Interviewer: The target is an L,D-transpeptidase from Pseudomonadota.

Target sequence: MPGDLHVVPDDFFLYFMLKKGMAIRYGVGVGRKDLYESGVFTVARKAKWPWWRPTNAMIQREPNKYARFRNGLKGGPNNPLGARALYLYDDDGRDTYLRIHGTNAPETIGSAVSNGCARLTNKHVKDLYDRVAIGARVYLYPKLKGP

Starting minibinder: REGETFRERQERRHERAREALRDPGTRRRFQRLYEEYQAVLAELREAARAAREPDLRGLERILDQLRLQMPKFFMFFMAQQ

A model of the two together, with the target as the first chain:
Amino acid sequence: MPGDLHVVPDDFFLYFMLKKGMAIRYGVGVGRKDLYESGVFTVARKAKWPWWRPTNAMIQREPNKYARFRNGLKGGPNNPLGARALYLYDDDGRDTYLRIHGTNAPETIGSAVSNGCARLTNKHVKDLYDRVAIGARVYLYPKLKGP
Amino acid sequence: REGETFRERQERRHERAREALRDPGTRRRFQRLYEEYQAVLAELREAARAAREPDLRGLERILDQLRLQMPKFFMFFMAQQ
Repeated sequence: MPGDLHVVPDDFFLYFMLKKGMAIRYGVGVGRKDLYESGVFTVARKAKWPWWRPTNAMIQREPNKYARFRNGLKGGPNNPLGARALYLYDDDGRDTYLRIHGTNAPETIGSAVSNGCARLTNKHVKDLYDRVAIGARVYLYPKLKGP
Repeated sequence: REGETFRERQERRHERAREALRDPGTRRRFQRLYEEYQAVLAELREAARAAREPDLRGLERILDQLRLQMPKFFMFFMAQQ
């Protein structure tokens, strides 16, 4: 369990497991119901100041806002992924497009603006990023509360 | 490309889970597992409220219980998504 990540969406916490039963707890915002998937995943990639691409659904829903970013937006202060991203892959090696990442708007923690499952403040995601190894397991627990 | 995307795979899994829950016996098993999971989650909340970082030893045991519960019913949670 040391090095594993546990996301408990109903409590808005992420736990990074340490040795000897210790852990670090981070506050998180989670994706909307249709953007969050429960399961067991692996951190396959990490990026500092990641570039960001809106989902096809975001472009379809609000093309005037997102279509110009179809080919991506490089990292920076206006990037929705913020300062860091951890990229989750499934057990078949597919990119799930679920991300644990920072934010450009910390007041929007809990809103559905990300491509991924969990948003942290940039301060917290920088700390988490430095601790997480490629290959770390990520447990995304089911959401029990409906809207 | 020709293969199934992650999202397409998950949509198919959600549909299979909903189909499985049409069986009354499967629904009863799911309800029991769901109640067990809710109890562990409630225990986690109590322990988390009392815990002082970084010493979360009580939480490690409870998180382990959540982890072990996950494969038992994750297909059935797919039906709720």

Structures, and every verdict on whether a mutation helps binding, come from computation rather than measurement.

The first step is P71→R, in the binder's third helix. What does the proline touch?

Designer: Nothing consistently. The variant scores far above the start and becomes the incumbent. R71 finds no lasting partner either, but binder L63 and R67 now reach target Y141, while a few contacts elsewhere fade. Removing proline probably steadies the helix.

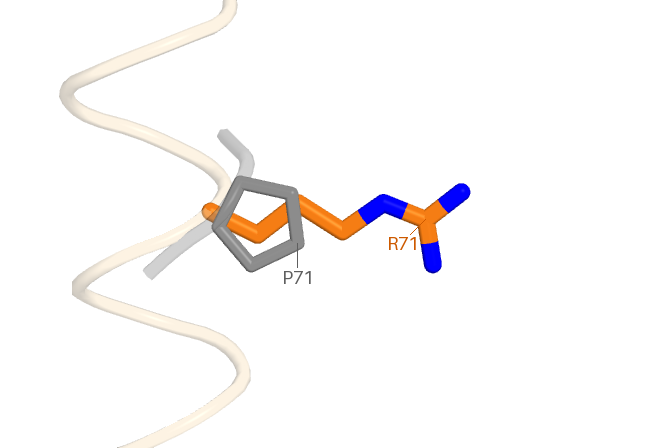
P71→R, with the old side chain gray and the new orange; target residues, blue in close-ups, are too distant to appear. Here and below, any dashes link polar atoms that lie close in one sampled model; the text follows the consensus of the predictions, so the two can differ.

Interviewer: What about R7→Q + R9→W, in the first helix?

Designer: R7 forms a salt bridge with target E37, and R9 with target D90 and D92. This scores far below the incumbent, with no reliable placement on the target. That acidic patch probably needs positive charge, though I cannot separate the mutations.

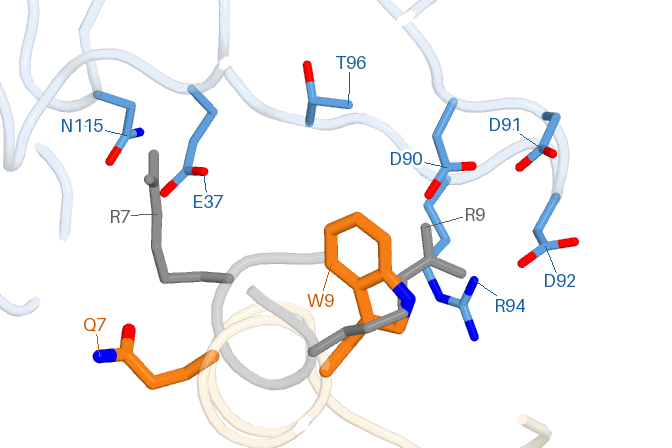
R7→Q + R9→W overlaid on the earlier pose, near target E37, D90, D92 and R94.

Interviewer: And F74→W, in the third helix?

Designer: F74 has no regular partner, and the result is level with the incumbent, which stays. W74 also remains unengaged, so the extra bulk seems merely tolerated.

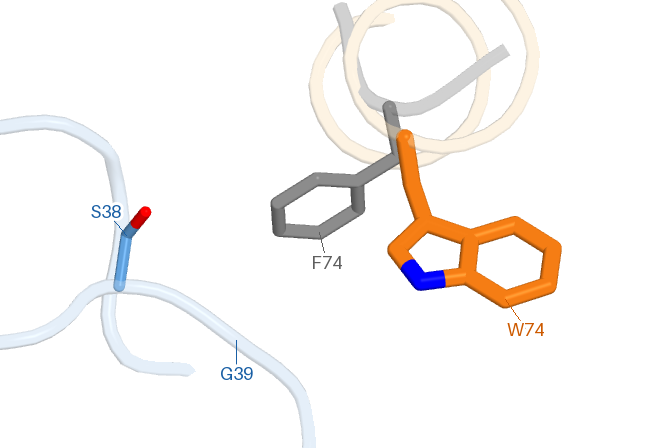
F74→W near target S38 and G39.

Interviewer: Next is E53→M + L66→F.

Designer: E53, in a binder loop, pairs with target R25, while L66 rests against target Y141. The variant falls far below the incumbent, and its binding position is uncertain. Methionine cannot keep the salt bridge and phenylalanine may crowd the tyrosine; either could be responsible.

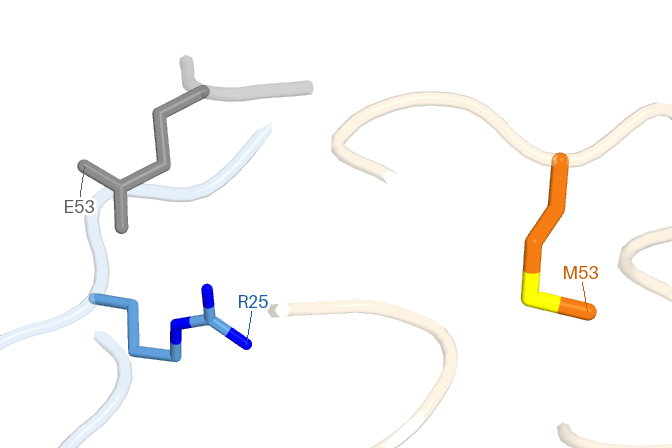
E53→M overlaid on the earlier pose, beside target R25.

Interviewer: How does E60→Q + M70→E fare?

Designer: Both are in the third helix, E60 against target M17 and G21, and M70 across target G39, Y139, Y141 and P142. Together they score below the incumbent. Q60 only grazes target M1 and M17, and E70 retains just Y141 and P142. A charge probably suits that ring-lined patch poorly, although the weakened contact at 60 may matter too.

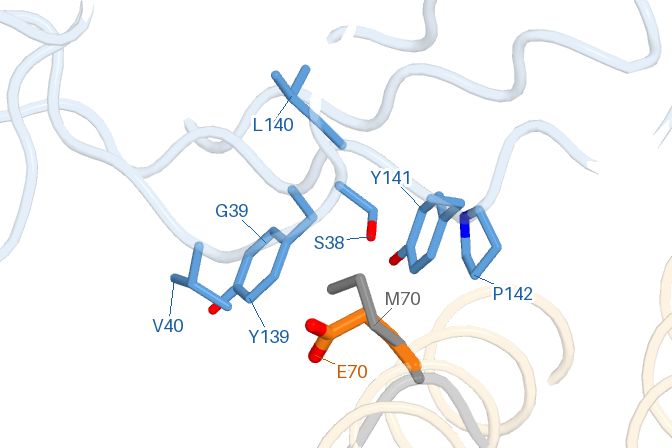
M70→E among target G39, Y139, Y141 and P142.

Interviewer: What about a charge next door, with Q69→E?

Designer: Q69 makes no persistent contact. The variant roughly ties with the incumbent and is not kept. E69 has no partner either, yet the binder adopts a different pose, which the contacts do not explain.

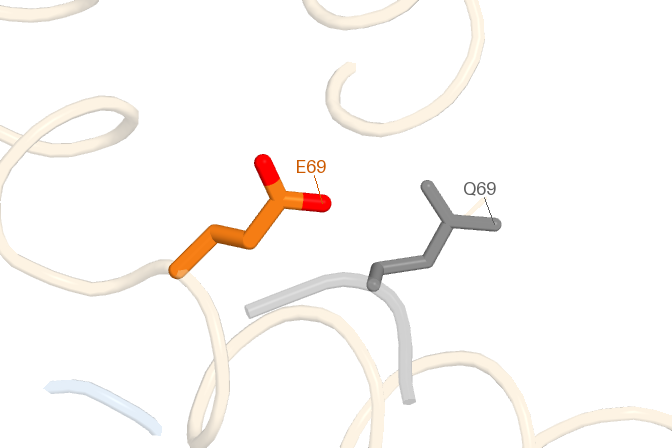
Q69→E, with the old binder overlaid on the new pose and no target residue close enough to draw.

Interviewer: In the second helix, what does Y37→I do?

Designer: Y37 lies against target P142 and L144 and hydrogen-bonds to the P142 backbone. Isoleucine scores far below it. Only the L144 contact survives, the pose shifts, and binder L63 and R67 lose their links to target Y141. Isoleucine lacks tyrosine's reach and hydroxyl, which may be why.

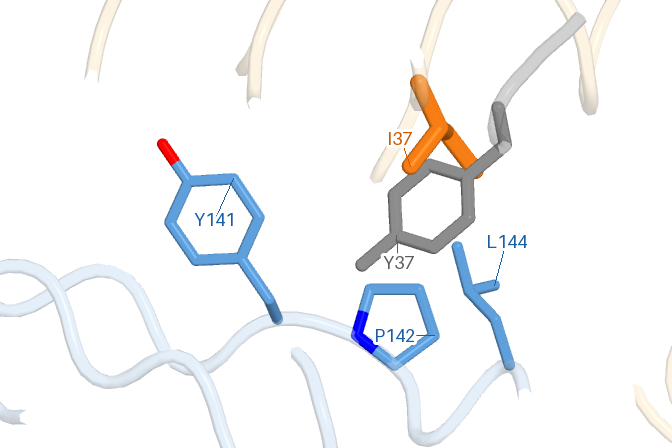
Y37→I beside target Y141, P142 and L144.

Interviewer: And Y37→G, replacing that same tyrosine?

Designer: It too lands far below the incumbent. G37 hardly reaches target L144, and new hydrogen bonds from binder Y34 and Q38 to that residue's backbone do not compensate. Both results suggest this position needs a large ring.

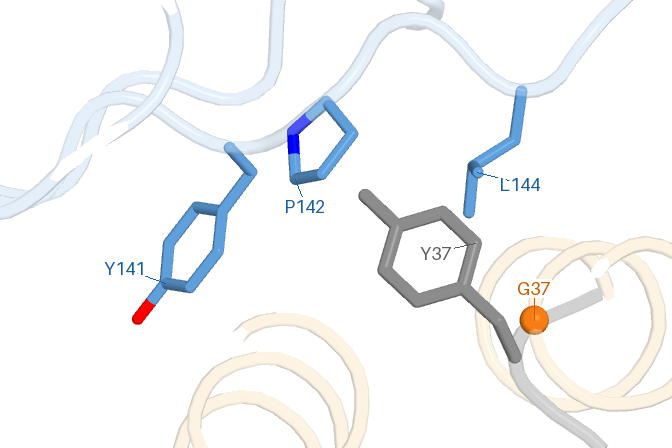
Y37→G beside target Y141, P142 and L144.

Interviewer: A turn earlier in that helix is Y34→F.

Designer: Y34 leans on target L144. The change scores about even, so the incumbent stands. F34 makes the same contact, suggesting that the hydroxyl is dispensable.

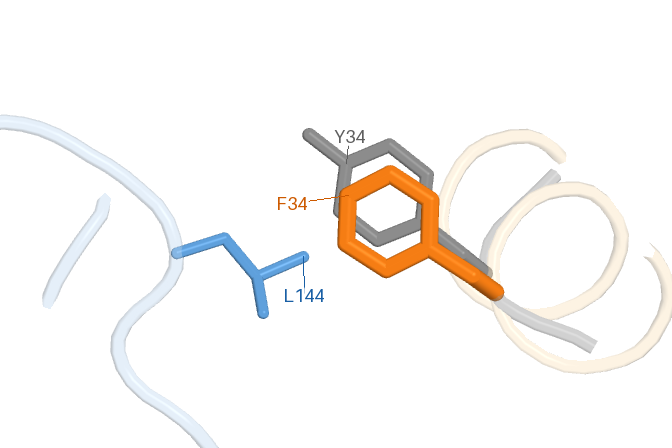
Y34→F beside target L144.

Interviewer: What happens with E19→A + R67→T?

Designer: E19, in the first helix, has no stable partner; R67 lies along target Y139 and Y141. The pair scores much like the incumbent and is left behind. A19 stays unengaged, while T67 touches Y139 and hydrogen-bonds to Y141. That may offset the shorter side chain and binder M70's lost contact with Y139.

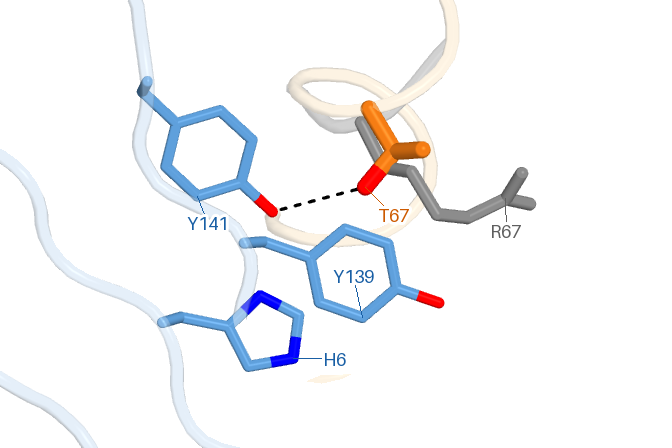
R67→T near target H6, Y139 and Y141.

Interviewer: Back at the tyrosine touching target L144, what about Y34→W?

Designer: It scores neither above nor below the incumbent to speak of, and is not retained. W34 spreads over target P142, K143 and L144, but the wider contact brings no predicted gain. Any of these three aromatic side chains seems adequate.

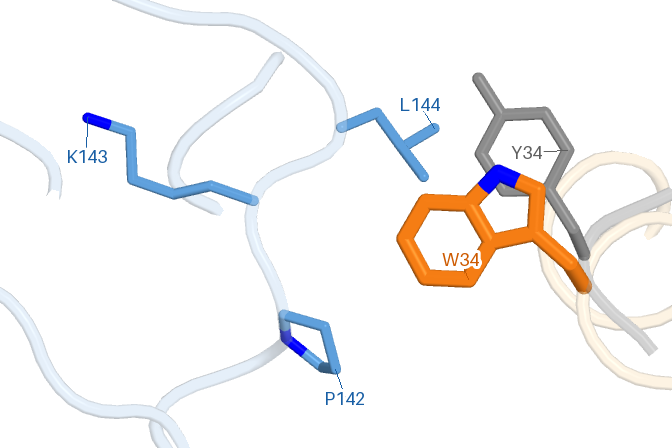
Y34→W beside target P142, K143 and L144.

Interviewer: Then L56→V + L59→N?

Designer: L56, in the loop before the third helix, touches target Y15 and R25. L59, within that helix, also covers Y15. The variant scores far below the incumbent, with no dependable pose. Shortening one leucine and making the other polar probably strips the tyrosine's nonpolar cover, though their separate shares are unknown.

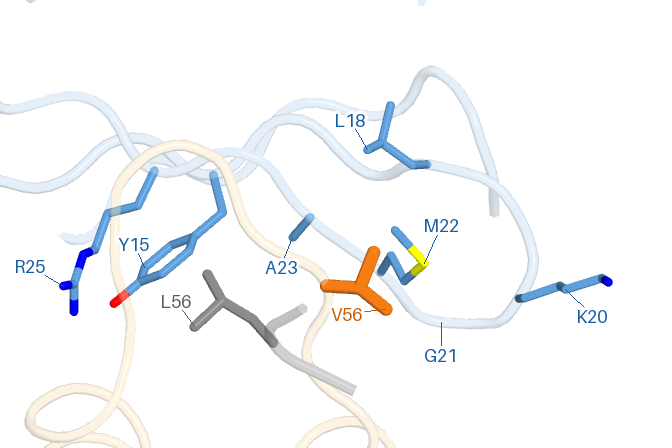
L56→V overlaid on the earlier pose, near target Y15, A23 and R25.

Interviewer: How about R45→Y + L63→V?

Designer: R45, in the second helix, forms a salt bridge with target D11. L63 nestles against target H6, Y15 and M17, and makes a backbone hydrogen bond to Y141. This combination drops far below the incumbent. Y45 merely brushes D11, and V63 keeps only H6 and M17. The lost charge pair, the shorter side chain, or both could account for it.

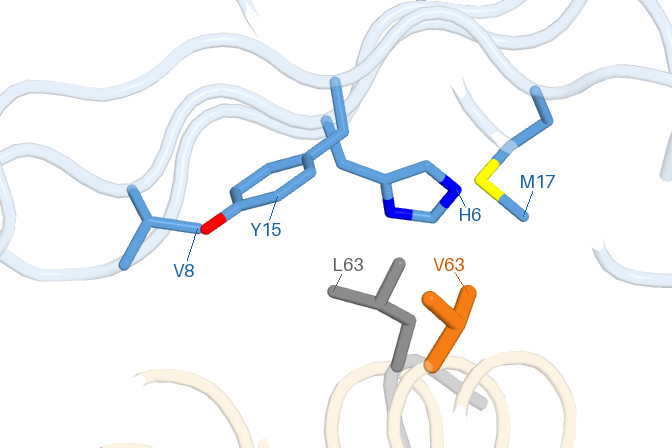
L63→V among target H6, V8, Y15 and M17.

Interviewer: What of L41→I + R57→E?

Designer: L41, in the second helix, skims target V8, D10 and D11; R57, in the third, rests on target M22. The outcome is below the incumbent. I41 still skims V8 and D11, while E57 leaves M22 and scarcely meets G21. Losing that contact could matter, as could isoleucine's weaker preference for helices.

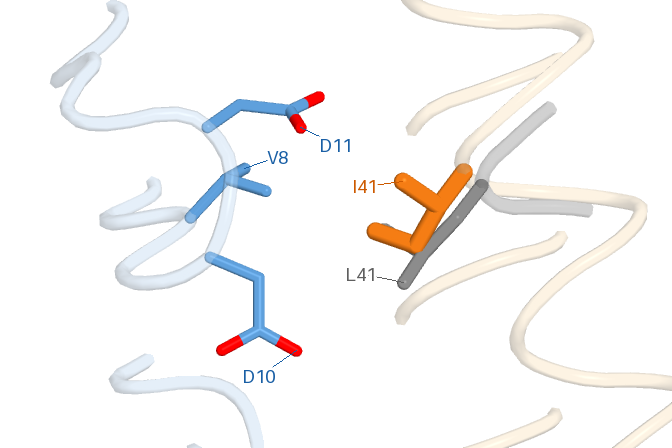
L41→I near target V8, D10 and D11.

Interviewer: Now Y34→F + F73→N.

Designer: Y34 touches target L144, and F73, in the third helix, touches target P142. This scores above the incumbent and replaces it. F34 keeps its contact, while N73 has no lasting one. Binder F77 now meets P142, and R67 gains a backbone hydrogen bond to target Y141.

Since Y34→F alone was neutral, F73→N probably makes the difference, alone or in combination, perhaps by letting the helix settle differently. Binder Y37 also loses its P142 and L144 contacts, so those alone may not explain its earlier importance.

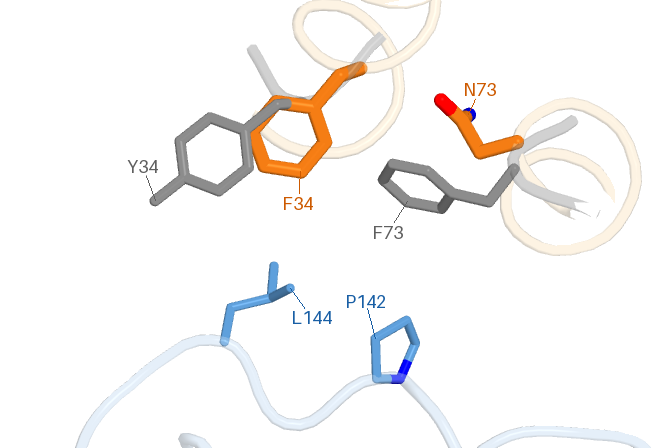
Y34→F + F73→N near target P142 and L144.

Interviewer: And A47→L, in the second helix?

Designer: A47 has no consistent target contact. Leucine scores below the incumbent. It gains no partner itself, and although binder Y37 regains target L144, binder L56 loses target Y15 and A23. The added bulk may displace the loop.

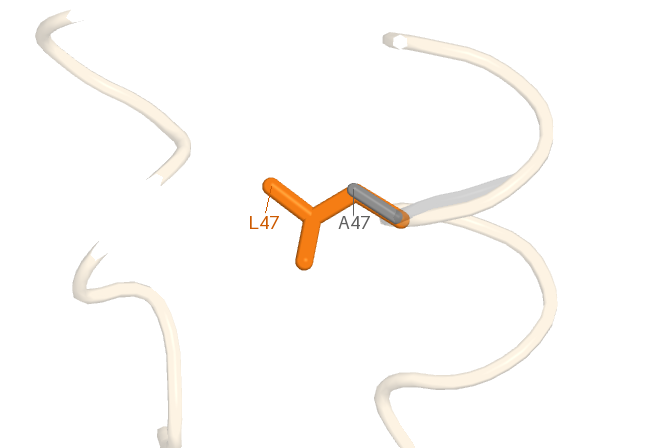
A47→L, with no target residue close enough to draw.

Interviewer: Which design comes out best overall?

Designer: The one carrying Y34→F + P71→R + F73→N. It scores far above the start, with a confidently predicted interface.

Its sequence is: REGETFRERQERRHERAREALRDPGTRRRFQRLFEEYQAVLAELREAARAAREPDLRGLERILDQLRLQMRKNFMFFMAQQ

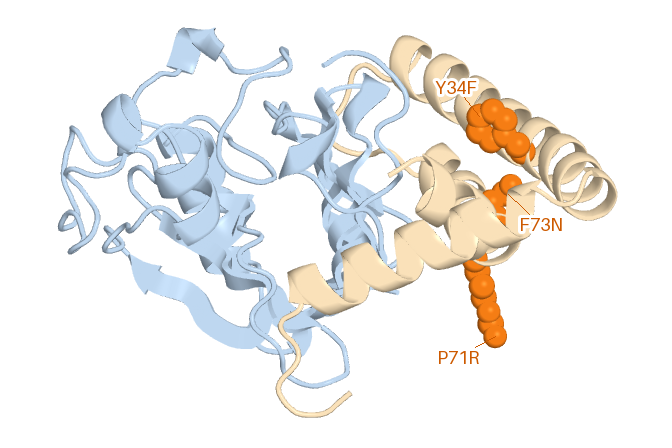
The final complex, with the target pale blue, the binder pale orange and the changed side chains as orange spheres.

Interviewer: What does this target want from a binder?

Designer: The predictions favor nonpolar cover on its exposed rings, with complementary charges around them. Binder leucines at 56, 59 and 63 cover target Y15, while L66 and M70 lie against target Y141. An aromatic at 34 meets target L144, and tyrosine is favored at 37. In the first helix, F6 sits against target F41, T96 and L98, and Q10 and H14 hydrogen-bond to target E37, though these three were never varied.

The favored designs also keep R7 and R9 by the acidic patch, R45 opposite target D11, and E53, which paired with target R25 in earlier poses. Much of this evidence comes from paired mutations, so individual contributions remain uncertain.

For predicted binding, avoid removing those charges, shrinking the leucines or Y37, putting a charge at 70, or adding bulk at 47. In the third helix, the predictions favor arginine over proline at 71 and probably asparagine at 73, although neither holds the target directly.